Designing a minibinder against bacterial 8-oxo-dGTP diphosphatase

The binder covers a patch of beta strands and neighboring loops on a bacterial 8-oxo-dGTP diphosphatase. This surface is rich in aromatic side chains, with acidic and basic residues alongside them. All structures and binding outcomes here are predictions from a computer model, not measurements.

Target sequence: MFFVATGLLFDKNNRLLIYLRDDKPTISFPNHWDLFGGIIEEGESPEYALVREVKEEIGIDLISYYKFREYYSDSEDRPNWKYVFFAKIDYLPEELILNEGQRLTSINLKERFNYKFANILGRIIDDFANSELYCNYILKKA

Starting binder sequence: QNDLVIDFDEYKAFLLEKLASYLTPEEAKKFQNDELTAQERSAIIKKYGLDEEALIEEFKEEIRNR

Modelled complex:
């Protein structure tokens, strides 16, 4: 059993940041869309892991973020728990440098079904799109 | 080998039922109040000599039979 921190990061225009995984036969889910995050190290909190991974992957210091849900996944060779967070960031994709993967973009969640997501991420994104948290914290609807 | 996503609230209820005879009152309160991370839940399950992956498979089977 291992543990993963995952971020639903929304850009300046309230669009979800996603990146395209490398097209390599040596990695899981090659050429699939992914979210930022990674493995939680021994003795590391999920929150610290999220901040560390986001810094490593796109070079930003994530300051404000919120818990969404925890998910169990066995769609990989090894079962894992995912801690899912969400946040708004004051950037557009064009302002960021992707340090791993093919490319970075952002999407309106209405477009989510046009993208092939890695692992269980399609379900996670769909759950968030239908949540009050998306409406209240990202879209800021009254 | 299904990509079955676990509903955490249902899994929590399942765990509380399965762990009822093992948990201290303090641990049971933390489970009910969502005061435990996945790492902390896994550590408690392991502490009592239980196999979390087997429990999850049992839970999945219960959901499939609904």
């Amino acid at each position: 059993m291992f543990f993963v921190a995952t971020g639903l990061l929304f850009d300046k225009n309230n669009r979800l940041l996603i990146y395209l995984r490398d097209d390599k036969p040596t990695i899981s889910f090659p050429n699939h869309w992914d979210l930022f995050g990674g493995i939680i190290e021994e003795g590391e909190s999920p929150e610290y892991a999220l901040v560390r991974e986001v810094k490593e992957e796109i070079g930003i210091d994530l300051i404000s973020y919120y818990k969404f849900r925890e998910y169990y996944s066995d769609s990989e060779d090894r079962p894992n728990w995912k801690y899912v967070f969400f946040a708004k960031i004051d950037y557009l994709p064009e302002e960021l440098i992707l340090n791993e993967g093919q490319r970075l973009t952002s999407i309106n969640l209405k477009e989510r079904f046009n993208y092939k997501f890695a692992n269980i991420l399609g379900r996670i994104i769909d759950d968030f799109a239908n949540s009050e948290l998306y409406c209240n914290y990202i879209l800021k609807k009254a | 080998q299904n990509d079955l996503v676990i509903d955490f609230d249902e899994y929590k209820a399942f765990l509380l039922e399965k762990l009822a005879s093992y948990l201290t009152p303090e641990e049971a309160k933390k489970f009910q109040n969502d005061e435990l991370t996945a790492q902390e839940r896994s550590a408690i399950i392991k502490k009592y000599g239980l196999d979390e992956e087997a429990l999850i498979e049992e839970f999945k089977e219960e959901i499939r039979n609904r």

The 66-residue binder starts with its first strand against target Y71, Y72 and R123. Its helix 1 touches target W81, helix 3 meets target F3, E70, W81 and Y83, and helix 4 reaches target M1, Y72, D74, P79 and W81. Each variant is made from, and compared with, the best design so far, called the template.

1. What happens with Y to F at position 11, A to G at position 38 and K to L at position 60? The combination is predicted to be neutral, so the template stays. Binder F11 keeps the contact with target W81. Binder G38 leaves target F3, W81 and Y83 for a backbone hydrogen bond to target E47, while binder L60 trades a salt bridge to target D74 for contacts with target M1 and W81. The binder moves, and gains may offset losses.

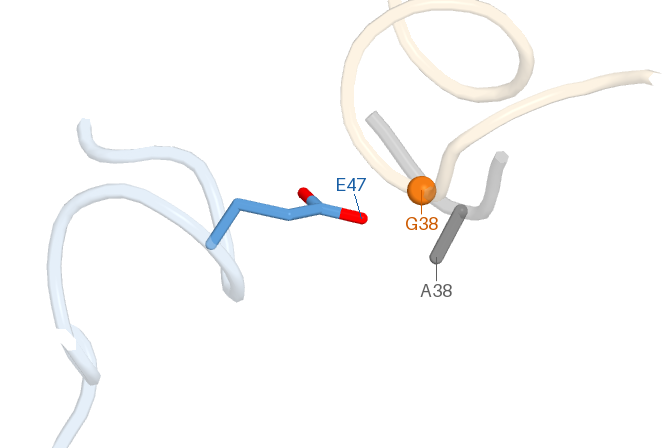
A to G at position 38 is shown near target E47, with the old binder laid onto the new pose, the old side chain gray, the new one orange and target residues blue. Dashes in these pictures mark polar contacts in a single prediction; the description keeps to bonds found in a majority of the models.

2. How does A to I at position 38 fare? This variant is predicted to bind more weakly and is dropped. The alanine in helix 3 nestles against target F3, W81 and Y83, and its backbone hydrogen-bonds to that tyrosine. With isoleucine, the binder cannot be placed reliably, suggesting that a branched side chain is too bulky among these rings.

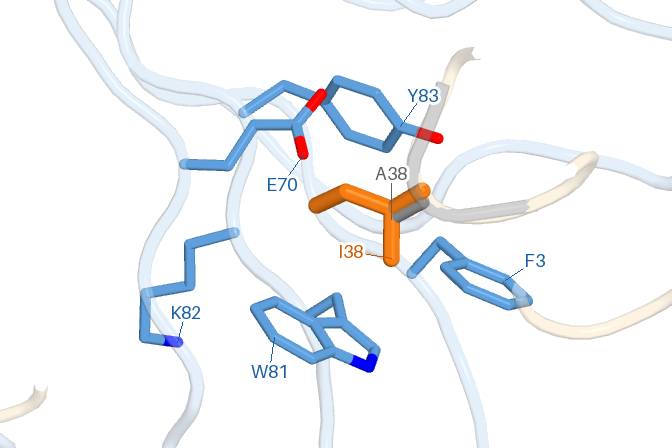
A to I at position 38 appears with target F3, E70, W81 and Y83, with the variant laid onto the earlier pose.

3. What does L to I at position 4 do? It is computed to be favorable and enters the template. The leucine, in a binder loop just before the strand, only grazes target Y72, and the isoleucine makes no consistent contact. The contacts do not explain the gain, though isoleucine's preference for an extended backbone might help.

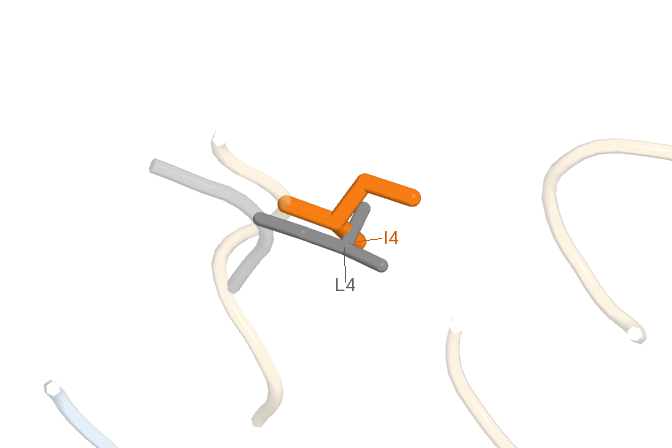
L to I at position 4 has no target residue close enough to be drawn.

4. What follows from E to W at position 53? The mutation is predicted to be strongly deleterious, and the glutamate stays. In the template, this helix 4 residue rests against target P79, whereas the variant has no dependable docking arrangement. A large, rigid indole may fit poorly beside that target loop.

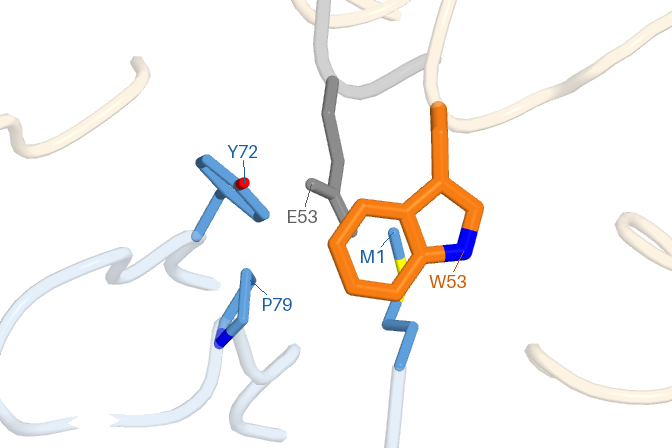
E to W at position 53 is drawn with target M1, Y72 and P79.

5. How does the binder respond to I to R at position 6, A to S at position 38 and I to A at position 56? It is predicted to bind far more weakly, so none is kept. In the template, binder I6 pairs its backbone with target Y72, binder A38 sits among the aromatic rings, and binder I56 lies against target Y72 and W81. The variant's placement is uncertain. Lost nonpolar surface is a plausible cause, but no single mutation can be blamed.

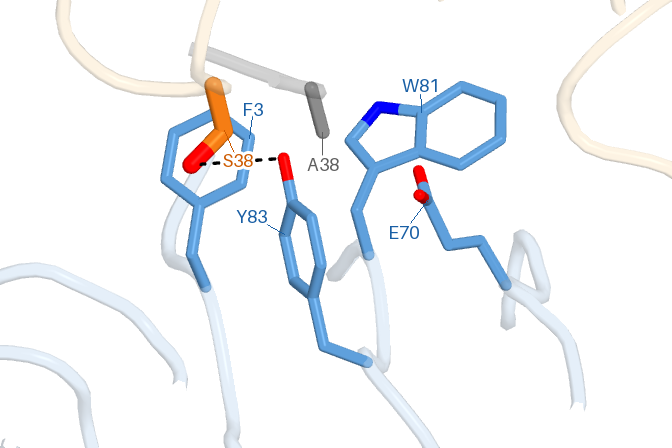
A to S at position 38 is seen with target F3, E70, W81 and Y83.

6. What is the effect of R to G at position 41? It is predicted to be beneficial, and this variant becomes the template. The salt bridge from helix 3 to target E70 disappears, and glycine makes no lasting contact. Nearby, binder T37 gains a hydrogen bond to target Y83, and binder Q39 settles against that ring. Binder A38 leaves target F3 and switches its backbone hydrogen bond from target Y83 to E70. This rearrangement may outweigh the lost charge pair.

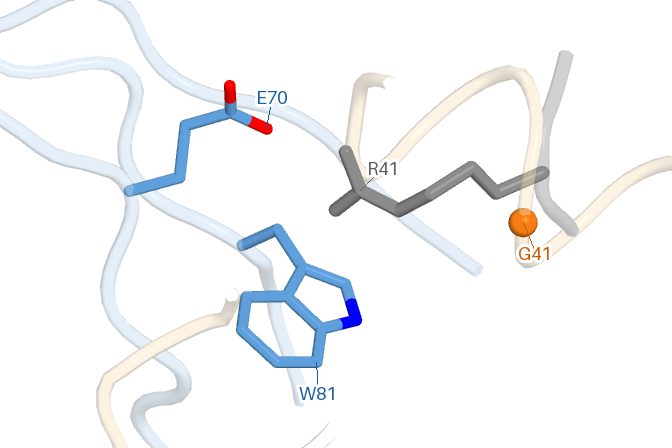
R to G at position 41 is shown beside target E70 and W81.

7. What comes of A to P at position 38, G to R at position 41 and E to L at position 53? Together they are computed to be unfavorable and are set aside. Binder P38 touches target F3, P46 and Y83 but not W81, binder R41 regains its salt bridge, and binder L53 adds target M1 to its contact with target P79. The binder shifts, and its T37 and the backbone of its Q39 lose hydrogen bonds to target Y83, which may cost more than the new contacts supply.

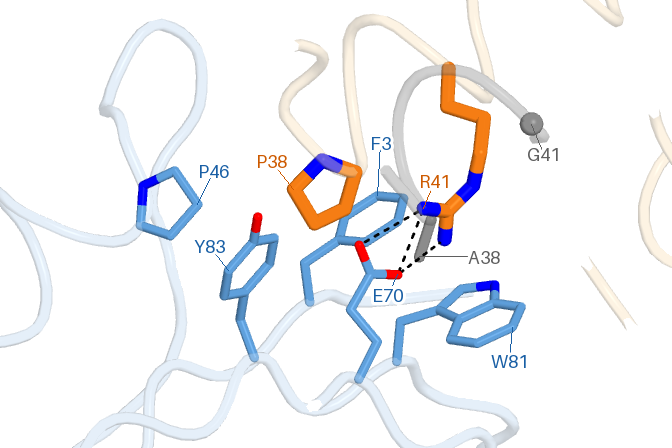
A to P at position 38 and G to R at position 41 appear with target F3, P46, E70, W81 and Y83.

8. How does E to D at position 52 turn out? The variant is predicted to bind more weakly, leaving the template unchanged. Binder E52, in helix 4, touches target M1 and hydrogen-bonds to target W81. Aspartate keeps only the methionine contact, and binder E53 loses target P79. With the same charge but one less methylene, aspartate probably falls short of the indole NH.

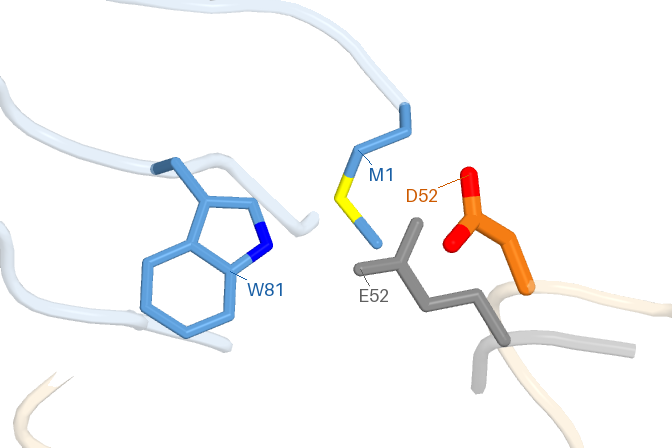
E to D at position 52 is drawn with target M1 and W81.

9. What results from V to I at position 5, D to E at position 7 and G to R at position 41? This variant is predicted to bind more tightly, and all three mutations carry forward. On the strand, binder I5 keeps target I120 and R123 but leaves Y71, while binder E7 lies against target R69 and Y71, which the aspartate only brushes. Binder R41 again pairs with target E70, binder E10 gains a salt bridge to target R123, and binder A38 recovers its original contacts. Longer reach and complementary charges may both help, though their shares cannot be separated.

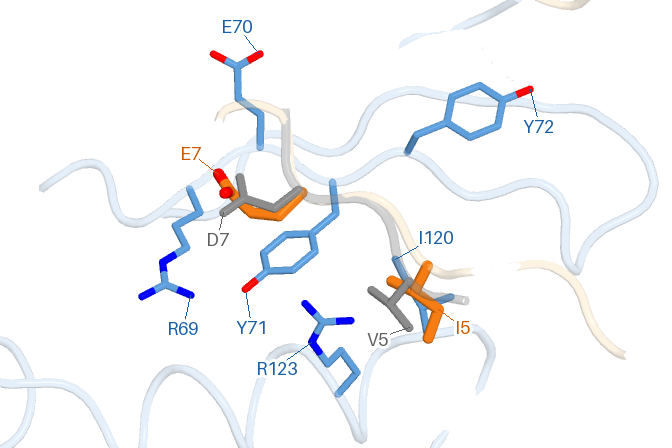
V to I at position 5 and D to E at position 7 are shown with target R69, E70, Y71, Y72, I120 and R123.

10. What does I to F at position 56 bring? It is computed to be highly unfavorable and is discarded. The isoleucine in helix 4 fits against target Y72 and W81, but no trustworthy complex emerges with phenylalanine. Both side chains are hydrophobic, so size or shape is the likely difficulty.

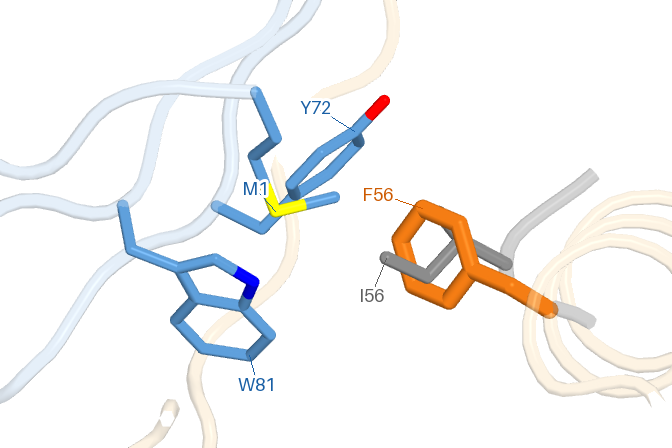
I to F at position 56 is seen with target M1, Y72 and W81.

11. How do E to L at position 7, Y to M at position 11 and Q to W at position 39 act together? They are predicted to be strongly deleterious, and the template stands. Binder L7 and M11 keep their predecessors' partners. Binder W39 still touches target F3 and reaches target E42, but lacks the glutamine's hydrogen bond to target Y83. Binder E10 also loses target R123, and binder I56 loses target W81, so the damage may be spread across the interface.

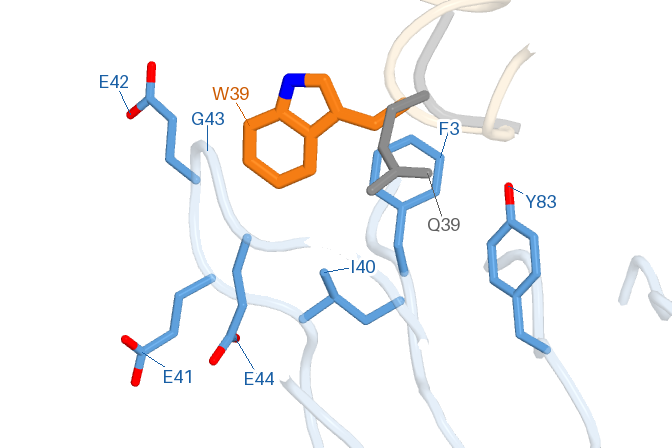
Q to W at position 39 appears with target F3, Y83 and the stretch from I40 to E44.

12. What does E to D at position 52 do in the present template? Weaker binding is again predicted, and the glutamate is retained. Aspartate loses the hydrogen bond to target W81 and only skims target M1. Binder T37 and Q39 gain contacts with target Y83, but binder E10 and E53 lose target R123 and P79, respectively. The same result in two templates supports the idea that length matters here.

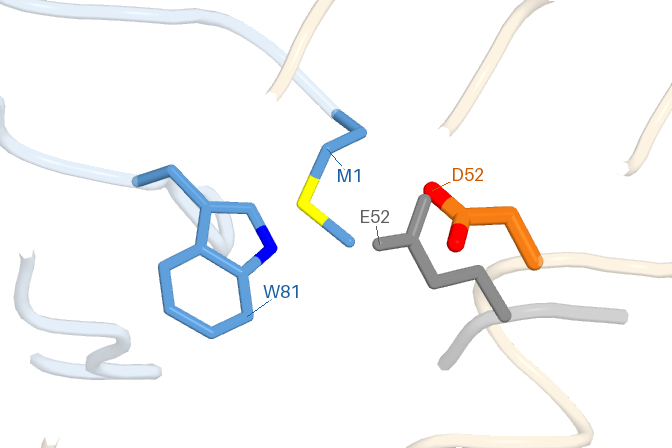
E to D at position 52 is shown beside target M1 and W81.

13. What happens with K to E at position 60? The mutation is predicted to be beneficial and joins the template. The lysine in helix 4 touches target Y72 and forms a salt bridge with target D74, whereas the glutamate has no persistent partner. Binder I4 now meets target Y72 and pairs its backbone with target D74, and binder E57 no longer sits near that aspartate's like charge. Extended backbone pairing and eased repulsion may more than repay the lost salt bridge.

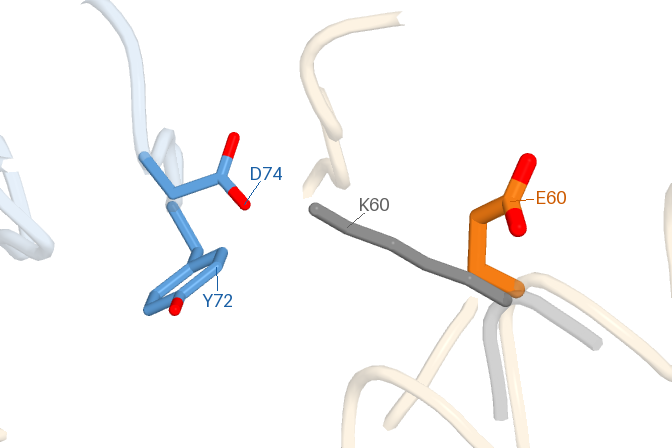
K to E at position 60 is drawn with target Y72 and D74.

14. How does A to S at position 28 compare? It is predicted to be neutral and is not adopted. Neither residue at this helix 2 position holds a contact with the target, so the added hydroxyl probably has little to influence.

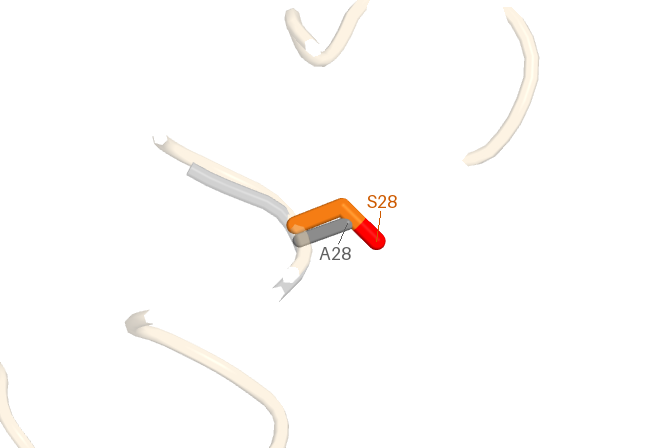
A to S at position 28 is shown with no target residue near enough to include.

15. What follows from E to R at position 17, F to L at position 31 and A to P at position 38? The variant is predicted to bind much more weakly and is dropped. Binder positions 17 and 31, in helices 1 and 2, have no regular target partner before or after. Binder P38 exchanges target W81 for P46 and loses the backbone hydrogen bond to target Y83. The binder repositions, and its I4 backbone pairs with target Y72 instead of D74. Proline's missing amide hydrogen could contribute, as could changes within the binder's fold.

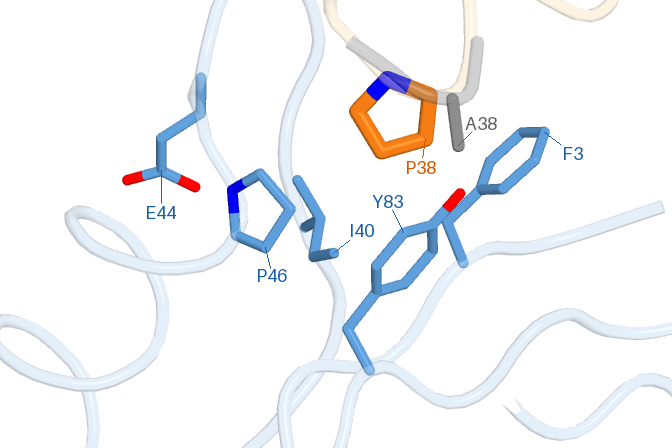
A to P at position 38 appears with target F3, I40, E44, P46 and Y83, with the old binder laid onto the new pose.

16. What is the outcome of E to Y at position 7, Y to N at position 11 and A to W at position 38? The set is computed to be very unfavorable, and none is carried forward. Binder Y7 only brushes the glutamate's partners, target R69 and Y71, while binder N11 still touches target W81. Binder W38 leaves target F3 and W81 for a broad patch including target P46, K67 and F85. The binder is displaced, and its I4 loses backbone pairing with target D74. The new contacts seem a poor substitute for the earlier fit.

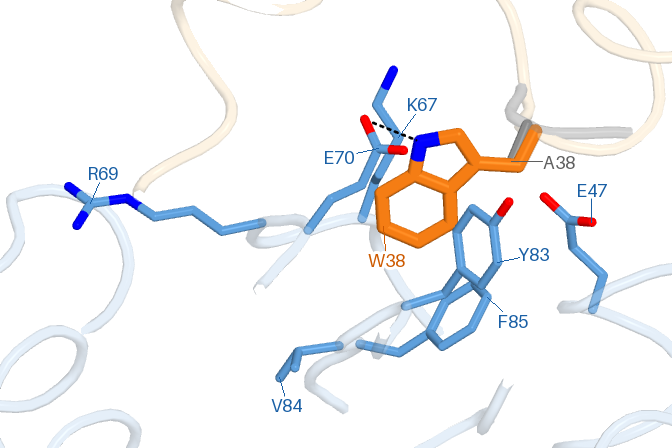
A to W at position 38 is seen with target E47, K67, R69, E70, Y83, V84 and F85, with the old binder laid onto the new pose.

The best design overall is variant 13, which has a confidently modelled interface and is predicted to bind far more tightly than the start. It carries L to I at position 4, V to I at position 5, D to E at position 7 and K to E at position 60, with arginine restored at position 41.

Final binder sequence: QNDIIIEFDEYKAFLLEKLASYLTPEEAKKFQNDELTAQERSAIIKKYGLDEEALIEEFEEEIRNR

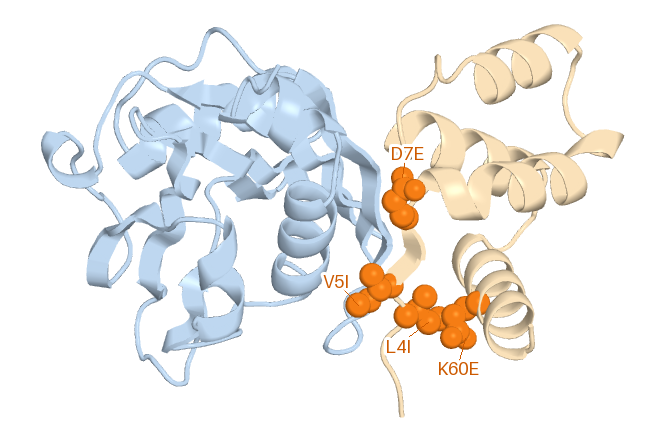
The whole final complex shows the target in pale blue and the binder in pale orange, with side chains that differ from the start as orange spheres.

For this target, the predictions favor an extended binder segment whose backbone at positions 4, 6 and 8 pairs with target D74, Y72 and E70. In the best design, hydrophobic binder I5 meets target I120 and R123, while the binder's acidic E7 and E10 lie by target R69 and R123. Glutamate is preferred to lysine at binder position 60, apparently through its effects on other contacts.

On the aromatic patch, the predictions favor a small alanine at binder position 38 against target F3, W81 and Y83, an aliphatic isoleucine at position 56 against target Y72 and W81, and a glutamate at position 52 long enough to hydrogen-bond to target W81. Binder Q39 adds a hydrogen bond to target Y83, though its contribution is never isolated.

The predictions argue against extra bulk at binder position 38, large aromatic side chains at positions 53 and 56, and a shorter acid at position 52. They also caution against preserving a salt bridge for its own sake, since removing one is computed to be favorable at both binder positions 41 and 60.